The target is a DUF1869 domain-containing protein. Its binding site runs along the edge of a long β-strand and spreads onto a neighbouring helix.

Target sequence: MAKIIFTVTTKEVFSEGSQVKEVVDVNVQMEGVNYESPNAADHIASIINRMSERIIKAANIHYMNEWKARSGNTESNTTH

Starting design, a 68-residue minibinder: SNVTLEQTEMRPIERWRRNAAGRLVFERTFRWLHTFRVRPDGELELVGIRPPIPLGSPEARAALRAAQ

Here is the predicted structure of the unmutated complex.
């Protein structure tokens, strides 16, 4: 049985000047793959694992878009 | 200032290990730095997301010291 496990963790939060910074880890574990004689499930799990960077990047983009929508709900103007 | 979105792909840290059951596990670790600006009203505003400077570099150690 092939498994893909995603664990998303905030590792550190700190301030730098007028900014707050947050380090986020995504750990992706693939286990139970038969590398000697893979079946269809093993192949599909390996494909999902290779796509994990794209999946996480898409999640980050969506997260950014959610923040941009929040900013658009205010009366403030963007300034330089 | 304008909200700036910065994205740079960084290859994950990869390792093979055996778990307690002796099964082979492949791990990938992705790490991103999320930067927020503190607004005058105290609310956070996301400025950008980028991979951090690699751990163990002089830049990474300097950033860690500045955070303390």
């Amino acid at each position: 049985m092939a498994k893909i496990i995603f664990t998303v963790t905030t590792k550190e939060v700190f301030s730098e000047g007028s900014q707050v910074k947050e380090v986020v880890d995504v750990n992706v574990q693939m286990e139970g793959v038969n590398y000697e004689s893979p079946n269809a499930a093993d192949h599909i799990a390996s494909i999902i694992n290779r796509m994990s960077e794209r999946i996480i990047k898409a999640a980050n983009i969506h997260y950014m878009n959610e923040w941009k929508a929040r900013s658009g709900n205010t009366e403030s103007n963007t300034t330089h | 200032s304008n909200v700036t979105l910065e994205q740079t792909e960084m290859r994950p840290i990869e390792r093979w290990r055996r778990n307690a059951a002796g099964r082979l596990v492949f791990e990938r670790t992705f790490r991103w730095l999320h930067t927020f600006r503190v607004r005058p009203d105290g609310e956070l505003e996301l400025v950008g997301i980028r991979p951090p400077i690699p751990l163990g570099s002089p830049e990474a150690r300097a950033a860690l010291r500045a955070a303390q």

The binder's third strand pairs with the target's backbone from S18 to M30, while binder side chains reach the target helix from N49 to W67. All structures here are predicted, and the binding outcomes are computed from them rather than measured. Each variant is built on the incumbent, the best design so far, and compared with it. Replacements always name binder residues.

## Variant 1: R17E

Which better describes the R17E variant: a stronger binder than the incumbent, or a weaker one?

Prediction: A weaker one. Binder R17 hydrogen-bonds to target Q29, and with glutamate there the complex cannot be modelled with confidence. The charge reversal may be responsible, though there are no reliable new contacts to confirm it. The starting design stays.

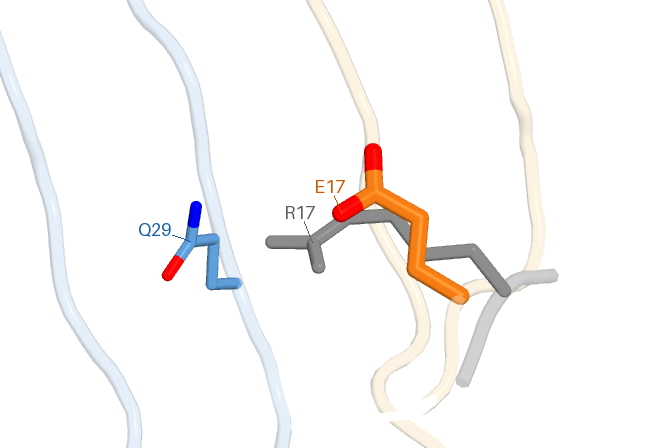
R17E beside target Q29, with the old side chain in gray, the new one in orange and the target in blue. In every panel, a dashed line is a polar contact in that particular model; only those that persist from model to model count as bonds in the text.

## Variant 2: Q7D+R31N

Would Q7D+R31N bind the target better or worse than the incumbent?

Prediction: Worse. Binder Q7 only grazes target K57 and I61, whereas R31 lies against target V23 and forms a salt bridge with target D25. The variant has no dependable bound structure, and neither replacement can be blamed alone. Both are dropped.

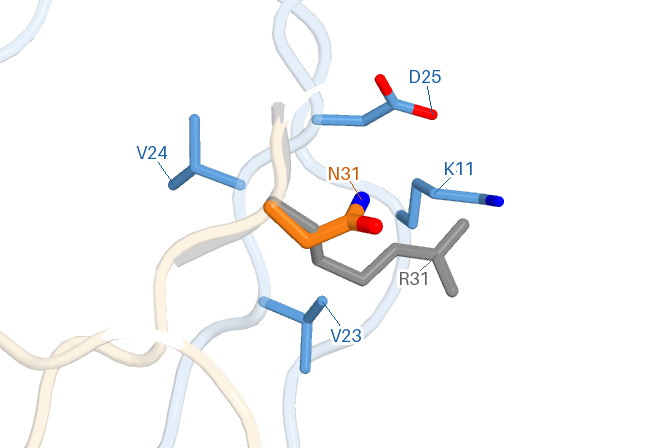
R31N with target K11, V23, V24 and D25.

## Variant 3: H34P

Plainly put, does H34P help or harm binding?

Prediction: It harms. Binder H34 makes a backbone hydrogen bond with target E22 and rests on target V24 and Y63. Proline lacks an amide hydrogen and fits β-strands poorly, so disrupted pairing probably explains why no convincing complex emerges. The incumbent stands.

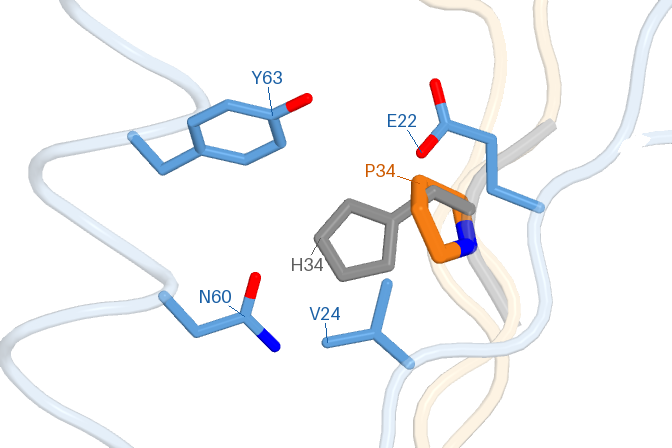
H34P with target E22, V24, N60 and Y63.

## Variant 4: L5I+H34L

How would binding shift if the binder took on L5I+H34L?

Prediction: It would probably strengthen. The partners are unchanged: binder position 5 still touches target M64, and position 34 keeps its backbone bond to target E22 and its packing against target V24 and Y63. Leucine may suit that largely nonpolar patch better than histidine, but I5 could also contribute. Both replacements are carried forward.

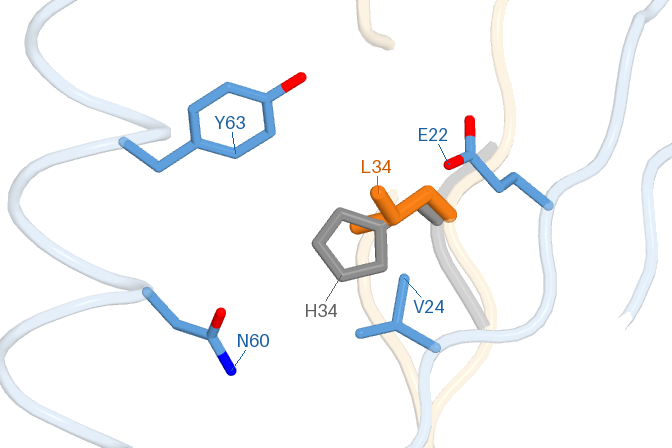
H34L with target E22, V24, N60 and Y63.

## Variant 5: R28S

How does R28S alter the interaction between binder and target?

Prediction: It leaves the strength essentially unaltered. Serine keeps the backbone bond to target V28 but gives up arginine's hydrogen bonds to target N49 and S52. Elsewhere, binder E27 gains a hydrogen bond to target N27, and binder L34 leaves target Y63. Arginine's reach to the helix seems dispensable or compensated. The incumbent keeps R28.

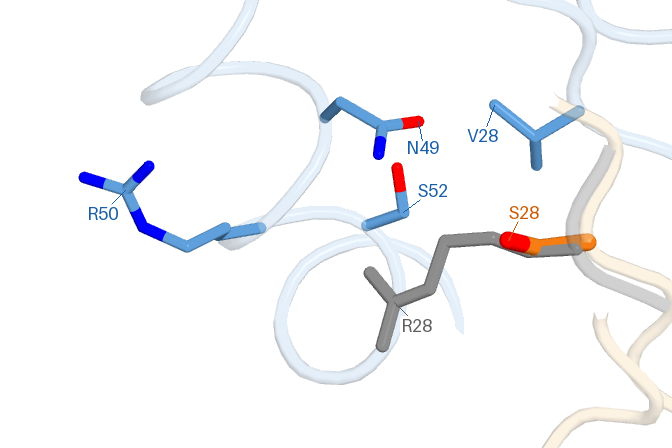
R28S with target V28, N49, R50 and S52.

## Variant 6: V25T+L33V

For binding, is V25T+L33V an upgrade or a downgrade?

Prediction: A downgrade. Binder L33 spans target F14, K21 and V23, while the shorter valine reaches only K21. Binder T25 still meets target E31 but loses Q29, and the binder's R17 hydrogen bond and F26 packing also disappear. Thinner packing is a plausible cause, though either replacement could be responsible. Neither is kept.

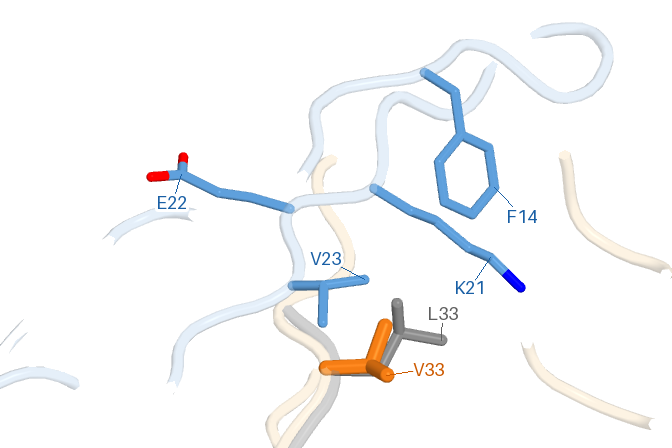
L33V with target F14, K21, E22 and V23.

## Variant 7: E43Q

Is the E43Q variant a stronger binder than the incumbent, or a weaker one?

Prediction: Neither; it binds about equally. Position 43, on the binder's fourth strand, makes no lasting target contact with either side chain, which probably explains why its charge matters little. E43 stays.

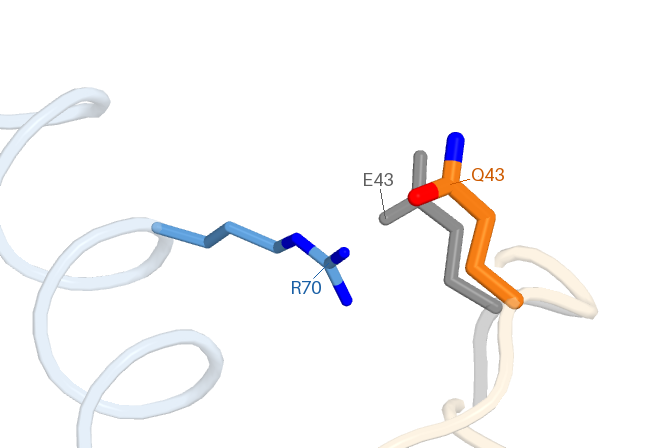
E43Q with target R70.

## Variant 8: F36L

Would F36L bind better or worse than the incumbent?

Prediction: Worse. The ring of binder F36 sits against target V20 and W67, linking strand and helix. Leucine preserves the backbone bond to V20 but loses both packing contacts, suggesting that it fills this space less well. F36 is retained.

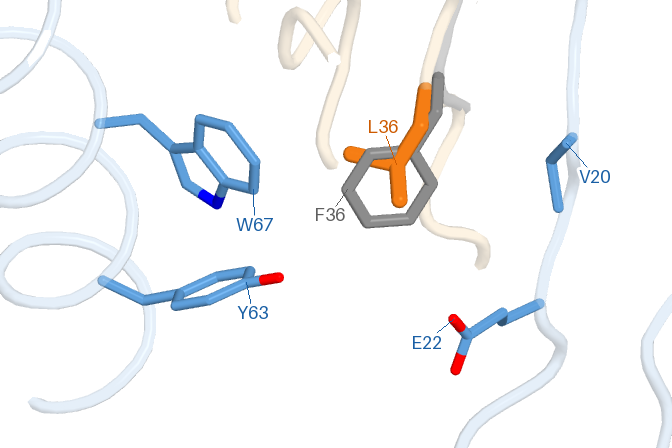
F36L with target V20, E22, Y63 and W67.

## Variant 9: F30Y+E45P

Does F30Y+E45P help or harm binding?

Prediction: It harms, by a wide margin. Binder F30 nestles among target V28, S52, E53 and I56, while E45 merely brushes target W67 and S71. The variant cannot be placed reliably on the target. Tyrosine's hydroxyl may not fit the pocket, or proline may distort the binder's fourth strand; the two effects cannot be separated. Both replacements are discarded.

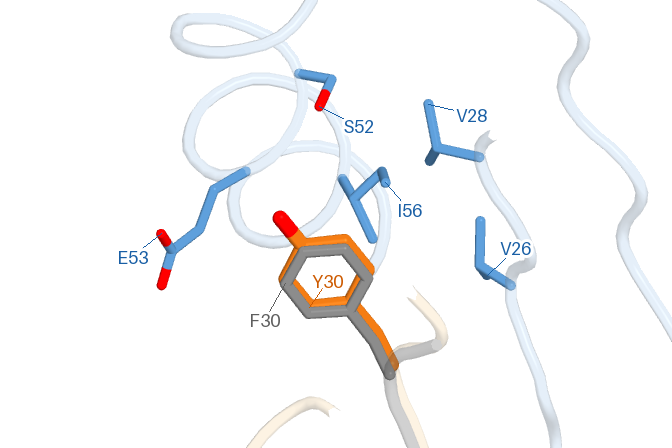
F30Y with target V26, V28, S52, E53 and I56.

## Variant 10: W32I

How would binding shift with W32I?

Prediction: It would probably strengthen. Isoleucine keeps the backbone bond to target V24 but loses tryptophan's packing against target I56 and N60. Among the changes elsewhere, the backbone of binder T8 gains a hydrogen bond to target K57, and binder R50 no longer sits near the like-charged target K21. The local contacts do not explain the gain, though isoleucine's preference for β-strands might. W32I joins the incumbent.

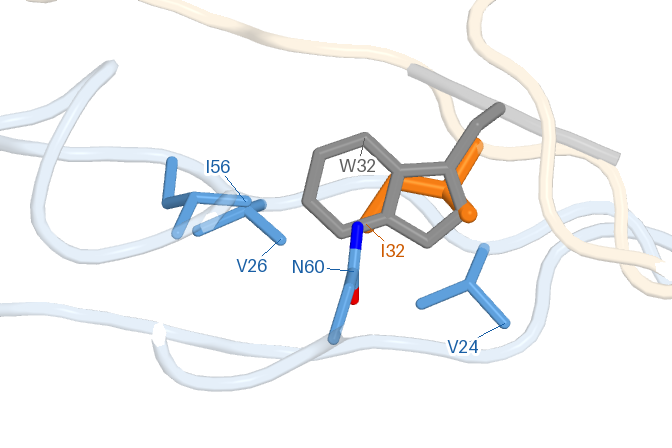
W32I with target V24, V26, I56 and N60.

## Variant 11: F36K

How does F36K alter the interaction with the target?

Prediction: The interaction is diminished. Lysine retains the backbone bond, touches target W67 and adds a salt bridge to target E22, but no longer packs against target V20. The charge pair apparently cannot make up for the aromatic ring. F36 remains.

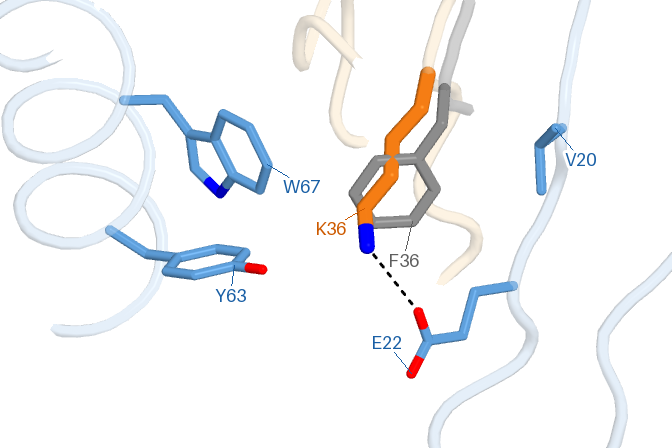
F36K with target V20, E22, Y63 and W67.

## Variant 12: L34N+I49S

Is L34N+I49S an upgrade or a downgrade for binding?

Prediction: A downgrade. In the incumbent, L34 leans on target E22 and I49 on target N60. Asparagine hydrogen-bonds to both of those target residues, and serine to N60. However, binder T8 and M10 lose their backbone hydrogen bonds to the target helix. The new polar contacts may not repay the cost of shedding water and losing hydrophobic cover. The pair is dropped.

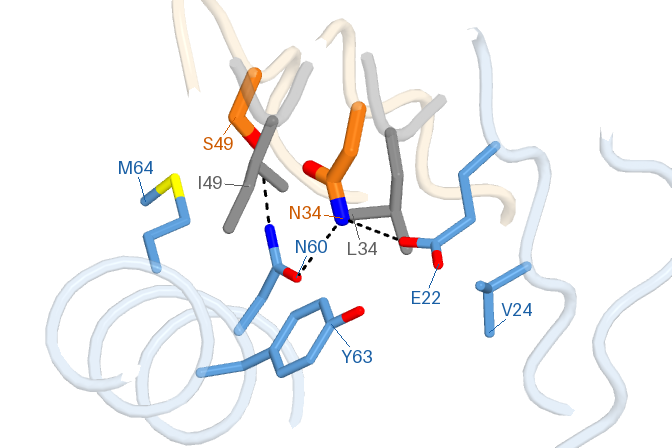
L34N+I49S with target E22, V24, N60, Y63 and M64.

## Variant 13: I5V+F36L

Which describes I5V+F36L: a stronger binder than the incumbent, or a weaker one?

Prediction: A weaker one. Valine loses the hold that binder I5 has on target I61 and M64, and leucine touches target V20 but misses W67. Binder T8 and M10 also lose helix contacts, although I32 and P52 gain some. F36L is already unfavorable alone, so the share due to I5V is uncertain. The incumbent holds.

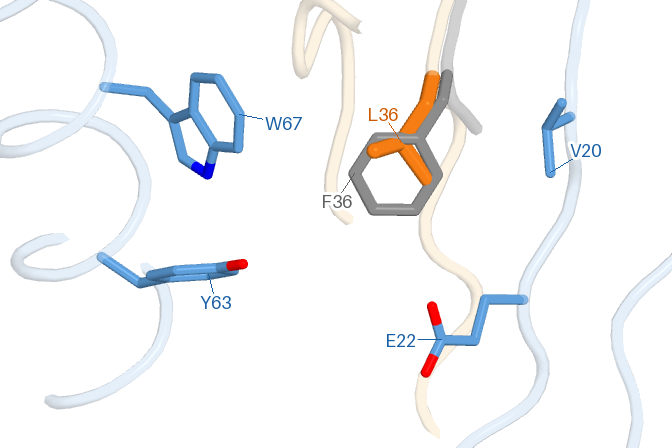
F36L with target V20, E22, Y63 and W67.

## Variant 14: F26L+P52A

Would F26L+P52A bind the target better or worse?

Prediction: Better than the incumbent. Binder L26 keeps the backbone bond to target M30 without phenylalanine's packing there, and binder V25 regains contact with target E31. Binder position 52, in a loop, has no persistent target contact before or after. These changes offer no clear explanation and single out neither replacement. Both are carried forward.

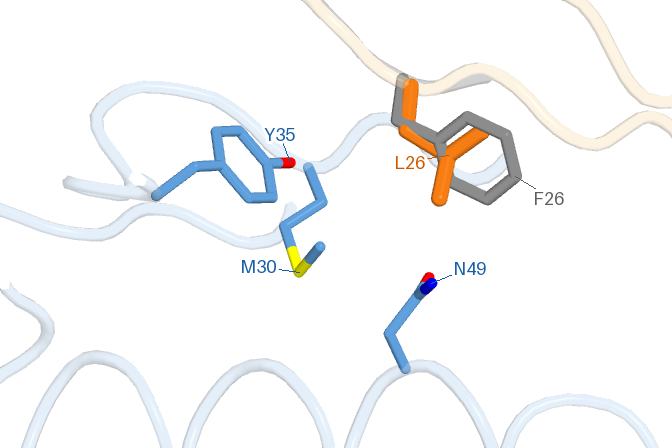
F26L with target M30, Y35 and N49.

## Variant 15: T29I

Does T29I help binding or harm it?

Prediction: Neither, really. Both side chains lie against target D25, but isoleucine has no hydroxyl to hydrogen-bond with target N27. That bond appears to add little, or the extra nonpolar surface offsets its loss. T29 stays.

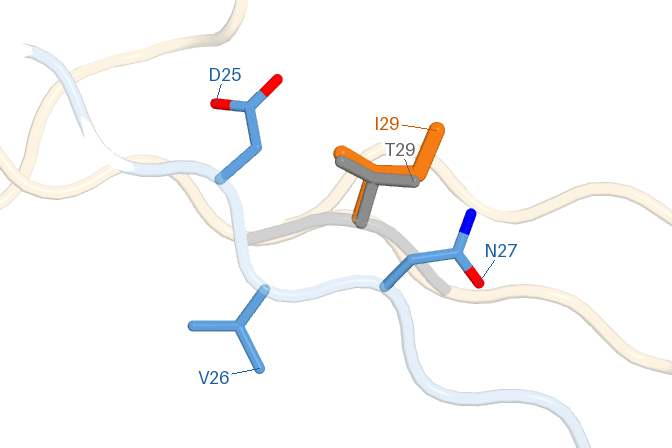
T29I with target D25, V26 and N27.

## Variant 16: M10F+L34F

How would binding shift if the binder took on M10F+L34F?

Prediction: It would probably not shift. Binder F10 covers target E53, I56 and K57 as methionine does, but loses the backbone hydrogen bond to E53. Binder F34 keeps target Y63 and trades packing against target E22 for V24, while binder Q7 gains hydrogen bonds to target K57 and N60. Gains and losses may cancel. The incumbent is unchanged.

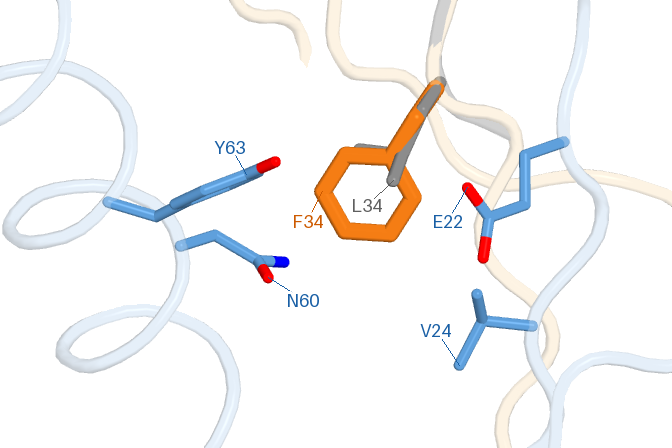
L34F with target E22, V24, N60 and Y63.

## Variant 17: N19D+R31L

How does N19D+R31L alter the interaction?

Prediction: It leaves the strength about the same. Binder D19 exchanges a hydrogen bond to target E31 for a like-charge encounter. Binder L31 loses the salt bridge to target D25 but packs against that residue, and binder L34 gains target V24. Neither polar contact seems essential, perhaps because added packing compensates. The pair is not adopted.

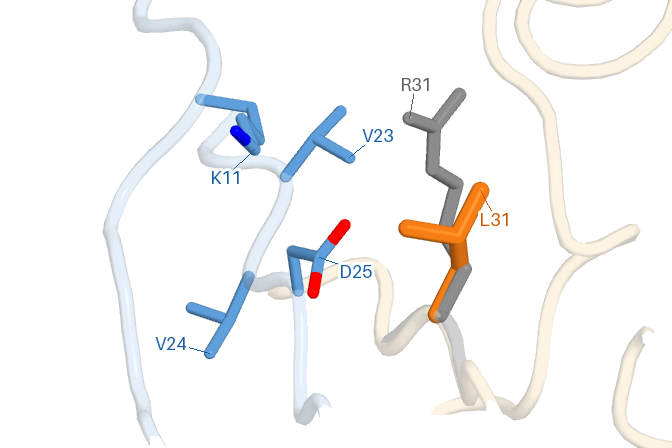
R31L with target K11, V23, V24 and D25.

## Variant 18: R17F

For binding, is R17F an upgrade or a downgrade?

Prediction: An upgrade. Phenylalanine only skims target Q29, which now hydrogen-bonds to binder E27 instead of R17. So little direct contact suggests an indirect benefit, perhaps a steadier binder sheet. It also suggests that R17E suffers from the glutamate more than from losing arginine. R17F joins the incumbent.

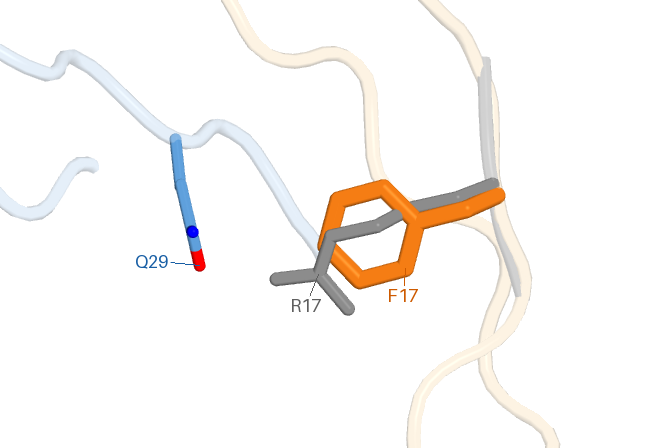
R17F with target Q29.

## Variant 19: E27Q+L33Y

Is E27Q+L33Y a stronger binder than the incumbent, or a weaker one?

Prediction: A weaker one. Glutamine preserves the contacts of binder E27 with target N27 and Q29. Tyrosine lies against target V23 instead of K21, and binder T35 also loses K21. That points toward L33Y, but removing the charge at position 27 could matter too. Neither is kept.

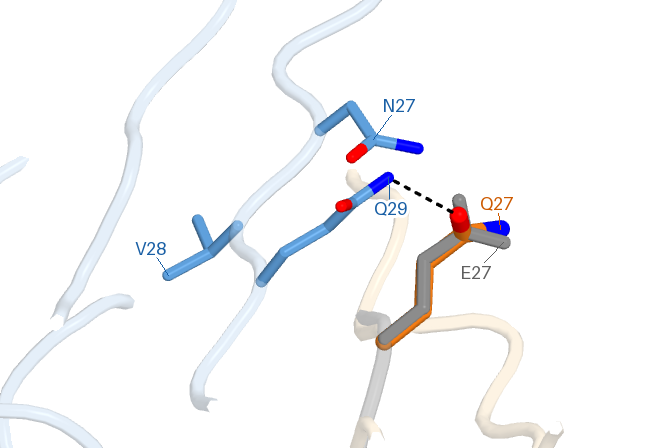
E27Q with target N27, V28 and Q29.

## The resulting design

The overall best is variant 18, which carries L5I+R17F+F26L+W32I+H34L+P52A. It is predicted to bind far better than the starting design, and its interface is modelled with confidence.

Final sequence: SNVTIEQTEMRPIERWFRNAAGRLVLERTFRILLTFRVRPDGELELVGIRPAIPLGSPEARAALRAAQ

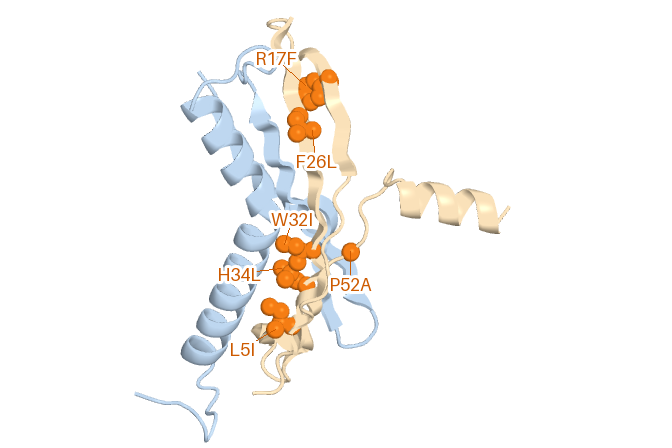
The final complex, with the target in pale blue, the binder in pale orange and the side chains that differ from the start as orange spheres.

## What this target wants

The predictions favor an unbroken binder strand whose even positions, from 26 to 38, pair with the target's backbone. Along it, they favor phenylalanine at 36, against target V20 and W67, and a hydrophobic residue at 34, near target Y63. The best design also keeps F30 between the target's strand and helix, and L33 against target K21, although these are tested only in paired replacements. Binder I5, M10, L46 and I49 supply nonpolar cover for the target helix.

More bulk is not always favored: isoleucine outperforms tryptophan at binder position 32, and leucine serves at 26. At 17, phenylalanine is preferred to arginine. Polar side-chain contacts at 19, 28, 29 and 31 appear negotiable.

The predictions argue against proline in the binder's strands, glutamate at 17, and leucine or lysine at 36. They also disfavor trading hydrophobic packing for new polar bonds, as at 36 alone or at 34 and 49 together.